# Redesigning a minibinder for a YezG family immunity protein

The target is a YezG family immunity protein from Pedobacter.

Target sequence: MDIINNLIEEIGQTVFDNVPVDDWSKILLEASVLSTYVELTVTYYVEEKIGKSFDPNYENAPEEKEVDNLLIQLRNEMYKLSPGKGAWYNVEMIVAESGDFEIKYDYDNRPNFEMEPEDDEFVIDNEEFPRDAEATPAWLKEILNK

Starting minibinder: MIFENEYVTVEIITRPRKDGKPLIIIDIMLKDDKKRIRIVAEPEDFEETLERVKEFAREVLEENQ

Predicted structure:
Amino acid sequence: MDIINNLIEEIGQTVFDNVPVDDWSKILLEASVLSTYVELTVTYYVEEKIGKSFDPNYENAPEEKEVDNLLIQLRNEMYKLSPGKGAWYNVEMIVAESGDFEIKYDYDNRPNFEMEPEDDEFVIDNEEFPRDAEATPAWLKEILNK
Amino acid sequence: MIFENEYVTVEIITRPRKDGKPLIIIDIMLKDDKKRIRIVAEPEDFEETLERVKEFAREVLEENQ
Repeated sequence: MDIINNLIEEIGQTVFDNVPVDDWSKILLEASVLSTYVELTVTYYVEEKIGKSFDPNYENAPEEKEVDNLLIQLRNEMYKLSPGKGAWYNVEMIVAESGDFEIKYDYDNRPNFEMEPEDDEFVIDNEEFPRDAEATPAWLKEILNK
Repeated sequence: MIFENEYVTVEIITRPRKDGKPLIIIDIMLKDDKKRIRIVAEPEDFEETLERVKEFAREVLEENQ
């Protein structure tokens, strides 16, 4: 539990520290994650204006401290707590200008990747992060039965 | 190693593993969106995966012309 909270705080602090403007009102982090595949976008907003994406990482950050790798670590640690649920596929974090944050995980919806992975990537992920039959969504059952 | 077009940068990062096989990471940046896509490839699959990444990069270029 402490490891998970520390990872969440580190992700939030990293995006908060590296937003490229001072007058932002909201940061939105969105990621889709498999064991071998990550897509990550981080966006800041100024009031009601259209959001702008940015690189959330500290300059010269070691690879293991980059946000996509922190998310992989978070996913792995969360899986250990409730393996029957599987590992989540999608995550959304919202950071307010106060530094407060909210995070939501999506265990069930097929991730909408910009570069669609082959079905084998979902099979490999399920082999590493198996879940109970009742927690396995229909789209995943279809992939696994091929 | 780096491959690039106007809209996509692809970097290949290799690290050694204890079993002698390299860990291969294909790191993709969509320049306009600042979207990062990171793929871990096994050496056996690397050439095929890289070809899919190059095709994706060409598709992005075509979509923005």

All structures and binding changes described here are computational predictions, not experimental observations.

## The hydrophobic contacts and the pairing strand

The first mutant is L30N/V53S. The binder's L30, on its third strand, rests against the target's E114, and V53, on its helix, against the target's M115. Predicted affinity falls sharply, and no reliable bound arrangement emerges. Small polar residues probably cannot replace these hydrophobic surfaces, though either edit could be responsible. The starting design remains the template, the best design so far and the base for the next mutant.

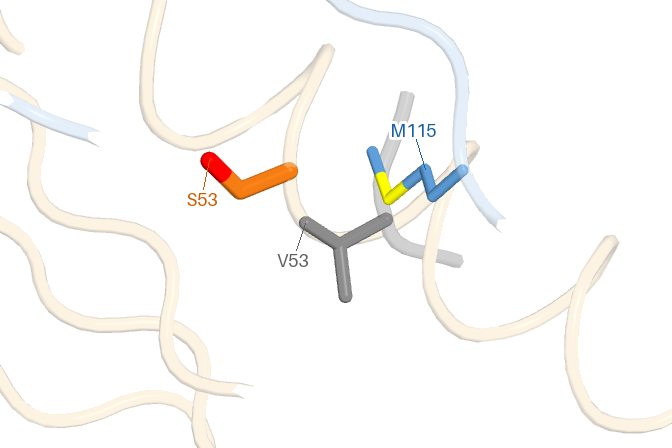
V53S beside the target's M115, with the mutant overlaid on the template's pose, the old side chain in gray, the new one in orange and target residues in blue. These views use one predicted model apiece and draw its polar contacts as dashes; the discussion ignores those that don't recur across predictions.

I37K/R38D alters the binder's fourth strand, which pairs with a target strand. I37 lies against the target's Y37 and E39, while R38 makes backbone hydrogen bonds with its V38 and salt bridges with its E63, E66 and D68. The mutant is predicted to bind far more weakly and cannot be placed with confidence. An aspartate facing that acidic cluster would likely be repelled, and the lysine may also disturb hydrophobic packing.

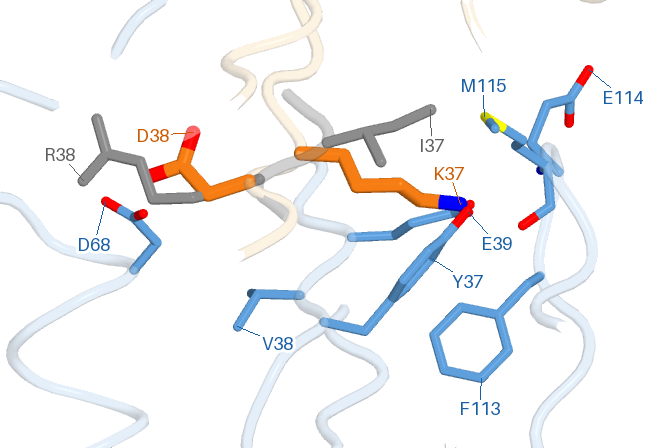
I37K/R38D overlaid on the template's pose, near the target's Y37, V38, E39 and D68.

D33T edits the loop leading into that strand, where the binder's D33 has a backbone hydrogen bond to the target's S53. Predicted affinity rises, and this mutant becomes the template. T33 keeps the bond. Elsewhere, the binder's I25 meets the target's E63, M29 meets the target's D55, and D27 nears the like-charged target residue E66, while R38 loses its bridge to the target's D68. These shifts offer no clear explanation, but shedding a negative charge may help against so acidic a partner.

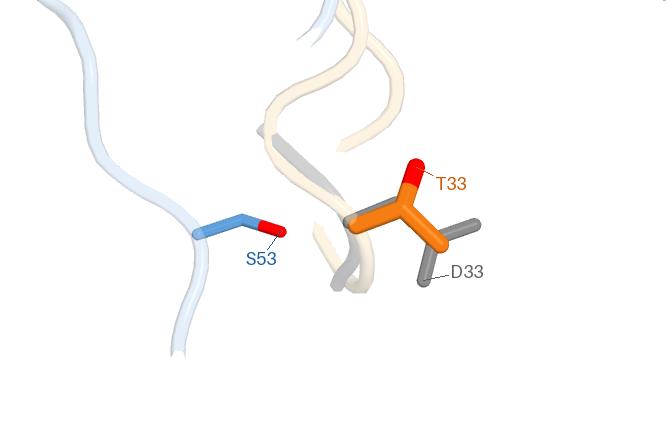
D33T next to the target's S53.

R38W replaces a binder arginine that now bridges to the target's E66 and leans on its D68. The edit is expected to reduce affinity. Tryptophan preserves the backbone pairing and spreads over the target's D68, N69 and I72, but the salt bridge is gone and the binder's R36 stops packing against the target's L40. Charge seems to be worth more here than added surface.

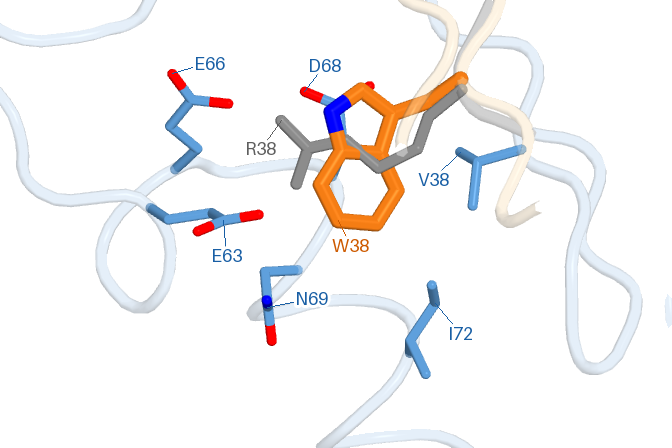
R38W among the target's V38, E63, E66, D68, N69 and I72.

In I37V/R52F, the binder's I37 starts out touching the target's E39, and its helix residue R52 touches the target's M115 and bridges to E118. The predicted effect is strongly negative. V37 contacts the target's Y37 and E39, and F52 its Y37 and M115. However, the bridge disappears, the binder's I39 leaves the target's M115, and its L30 and F56 leave the target's E114. The two edits together may unsettle packing along this target loop.

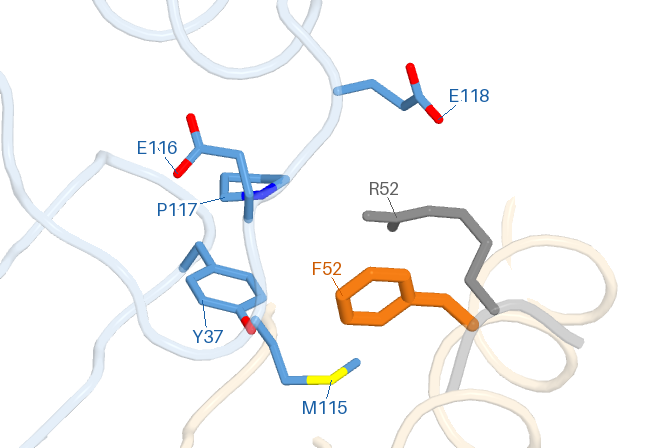
R52F near the target's Y37, M115 and E118.

## The second strand and the backbone pairing

T14V changes a residue on the binder's second strand that has no lasting contact with the target. Predicted affinity is about the same, so the edit is not kept. Valine also stays clear, which probably explains the tolerance, although the binder's R38 picks up a hydrogen bond to the backbone of the target's E63.

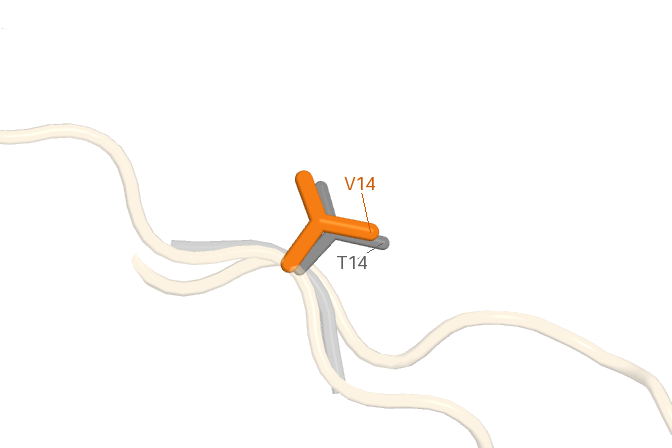
T14V, with no target residue near enough to draw.

R36H/I39M returns to the fourth strand. The binder's R36 pairs through its backbone with the target's L40, lies against L40 and D68, and bridges to D55 and D68. Binder I39 sits against the target's Y37 and M115. This mutant underperforms badly in silico. M39 keeps both partners, but H36 retains only the backbone pairing. A short, mostly neutral histidine plausibly cannot serve those acids, though the methionine may share the blame.

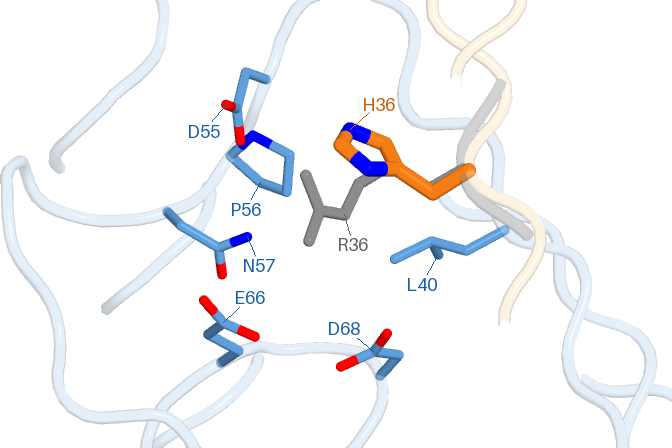
R36H with the target's L40, D55, E66 and D68.

R36K/V40P swaps the same arginine along with the binder's V40, which touches the target's T36 and pairs with its backbone. Predicted affinity drops steeply, and the complex has no dependable pose. Proline lacks an amide hydrogen and fits poorly in strands, so it may break the pairing. That leaves the effect of lysine alone unknown.

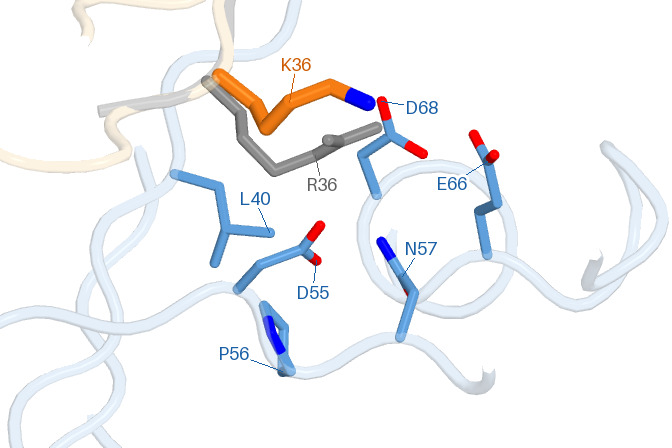
R36K with the target's L40, D55, E66 and D68.

In K35E/I37M, the outgoing binder lysine bridges to the target's E39 and E114, and the isoleucine rests on that same E39. The pair is expected to reduce affinity greatly, again leaving the bound position uncertain. Putting glutamate between target glutamates is a likely cause, but the methionine's share cannot be separated out.

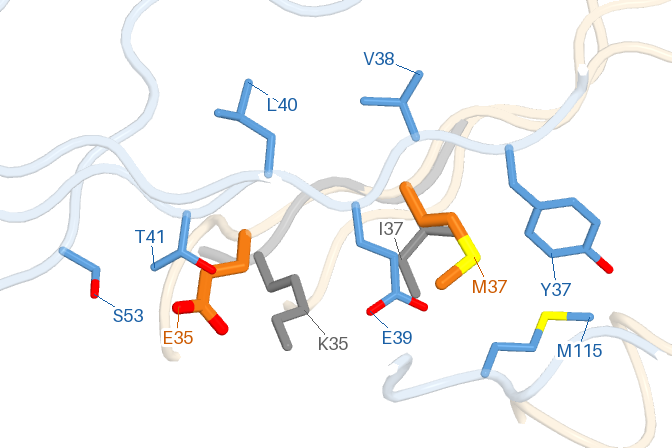
K35E/I37M overlaid on the template's pose, near the target's Y37, E39, T41 and S53.

I13T edits a second-strand binder residue that makes no persistent target contact in this template. The predicted effect is neutral, and the template stays. Threonine makes no such contact either, and the loss of packing between the binder's I25 and the target's E63 appears to cost little.

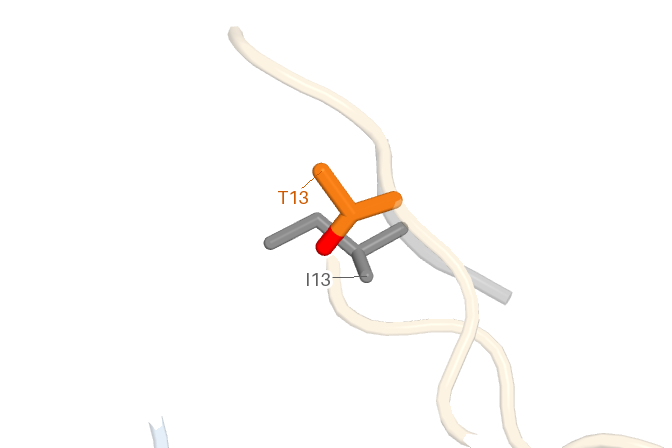
I13T, with no target residue within drawing range.

## The target's loop at S53 and its acidic cluster

K34R changes the start of the binder's fourth strand, where lysine lies across the target's S53 and F54. The mutant is predicted to bind more weakly. Arginine touches the same residues, but the binder's M29 and R36 both lose the target's D55, and R36 no longer leans on the target's D68. The bulkier charged tip may nudge its neighbors out of place.

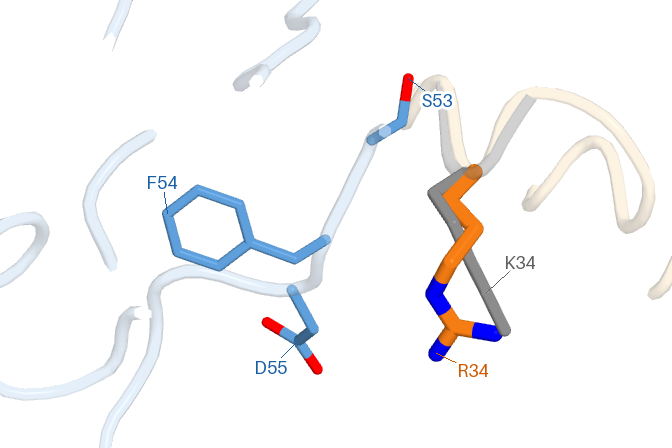
K34R beside the target's S53, F54 and D55.

D27L replaces an aspartate on the binder's third strand that sits close to the target's negatively charged E66. It outperforms the template in silico and takes its place. Leucine only grazes E66, so relief of repulsion is a likelier reason than new packing. The binder's I13 takes over from I25 against the target's E63, R38 reaches the target's N69, and R52 loses its bridge to the target's E118.

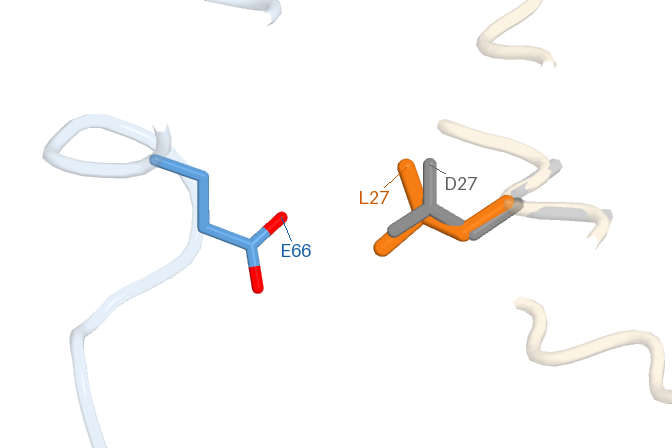
D27L opposite the target's E66.

R36Y acts on a binder arginine that now bridges to the target's D55, E66 and D68, besides pairing with and touching its L40. Predicted affinity falls a long way. Tyrosine keeps the backbone pairing and both touches and hydrogen-bonds to the target's D55, but cannot form salt bridges. The binder's I13 and M29 also lose their target contacts. This lone edit suggests that the acidic pocket needs a long, positive side chain.

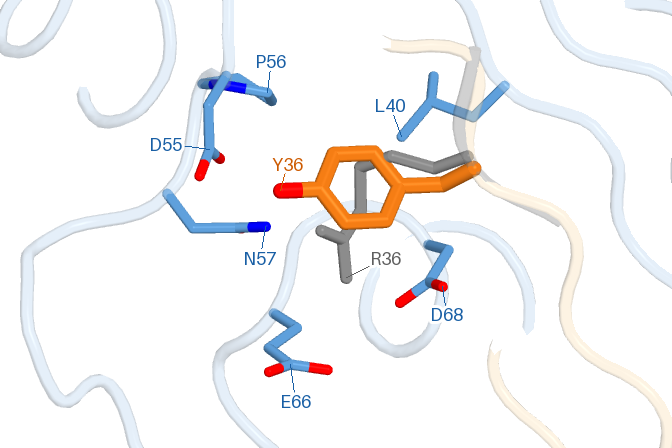
R36Y among the target's L40, D55, E66 and D68.

R15N/F56V edits the binder's second strand and helix. R15 bridges to the target's E63 and hydrogen-bonds to its N69, while F56 covers the target's E114 and M115. The predicted effect is large and negative. N15 hardly reaches the target's E63, and V56 holds only its M115. Both replacements are probably too short, and either loss could dominate.

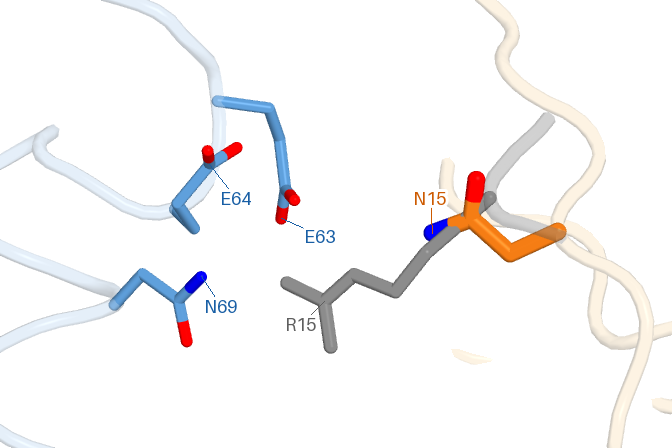
R15N near the target's E63, E64 and N69.

## The edges of the interface

K34L/R52K changes the binder lysine lying over the target's S53 and F54, and the binder arginine resting on its M115. The combination is expected to enhance affinity and becomes the template. L34 keeps the same partners, and K52 bridges to the target's E118. The binder's R38 regains its bridge to the target's D68, while M29 leaves the target's D55. Leucine may suit the aromatic F54 better than a charged residue does, but this mutant alone cannot assign the credit.

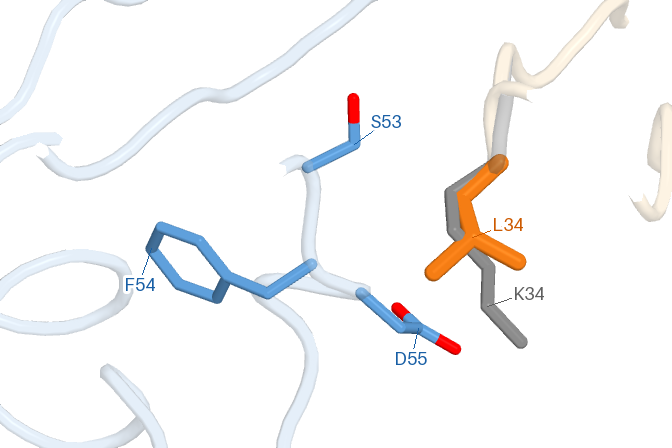
K34L against the target's S53, F54 and D55.

I13T comes up again, now that the binder's I13 touches the target's E63. This time it underperforms in silico. Threonine loses that contact, the binder's R15 and R38 both lose the target's N69, and R38 gives up its hydrogen bond to the backbone of the target's E63. The isoleucine seems to support this network, showing how an edit tolerated in one template can be costly in another.

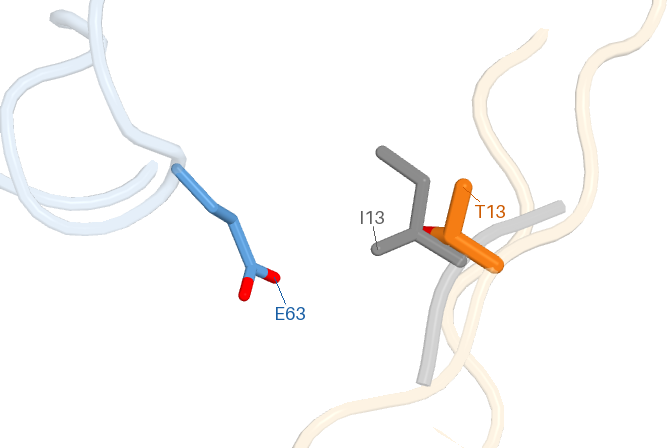
I13T beside the target's E63.

In L34F/F56M, the binder's L34 begins against the target's S53 and F54, and its F56 against the target's E114 and M115. This mutant is predicted to bind much more weakly. F34 extends to the target's D55, but M56 keeps only M115, and the binder's L30 also leaves the target's E114. As with F56V, removing the ring may loosen this patch, although F34 could also be too bulky.

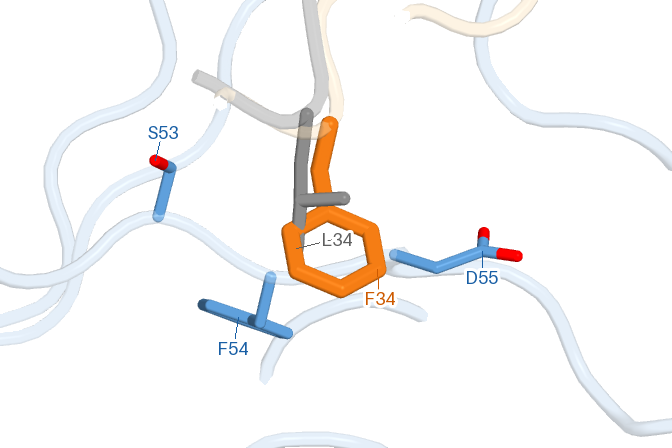
L34F next to the target's S53, F54 and D55.

K52R restores arginine in place of the binder lysine that bridges to the target's E118. Predicted affinity barely changes, and K52 stays. Arginine lies against the target's E118 and bridges to its E121 instead, so either positive residue seems adequate. This points to K34L as the main source of the earlier paired gain.

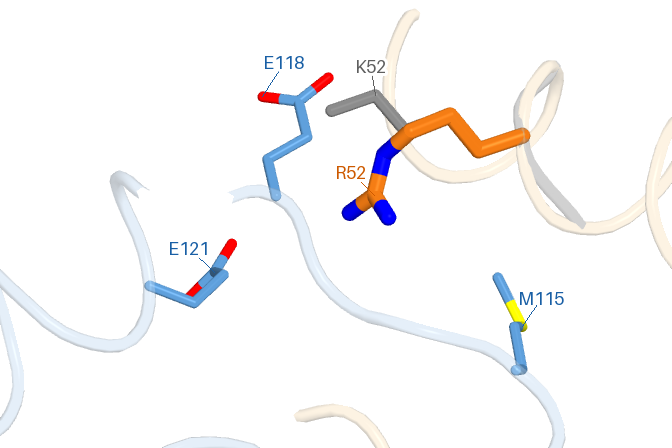
K52R near the target's M115, E118 and E121.

## What the target asks of a binder

The best design carries D27L/D33T/K34L/R52K and is predicted to bind far more tightly than the start, with a confidently modelled interface.

Final sequence: MIFENEYVTVEIITRPRKDGKPLIIILIMLKDTLKRIRIVAEPEDFEETLEKVKEFAREVLEENQ

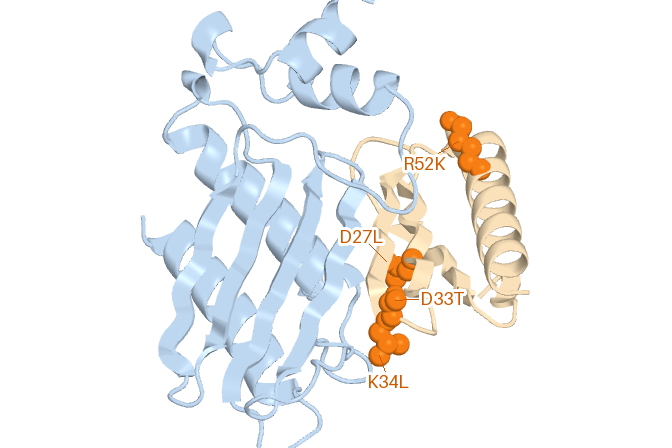
The final complex, with the target in pale blue, the binder in pale orange and the side chains that differ from the start as orange spheres.

The predictions favor a binder strand whose residues 36, 38 and 40 pair with the backbone of the target's L40, V38 and T36. The clearest side-chain preference is for arginine at binder positions 36 and 38, facing the target's E63, E66 and D68. Evidence from double mutants also supports keeping the binder's R15 near the target's E63, K35 near its E39 and E114, and lysine or arginine at 52 near its E118.

Around these charges, the predictions favor leucine at binder position 34 over the target's F54, and isoleucine at 13 once it reaches the target's E63. The binder's L30, I37, I39, V53 and F56, on or near the target's Y37, E114 and M115, also look worth preserving, though each was changed only alongside another residue.

The predictions argue against acidic binder residues near the target's acids, with neutral leucine at 27 and threonine at 33 preferred over aspartate. They also discourage aromatic replacements for the central arginines and, less certainly, proline in the pairing strand or smaller side chains in the hydrophobic patch.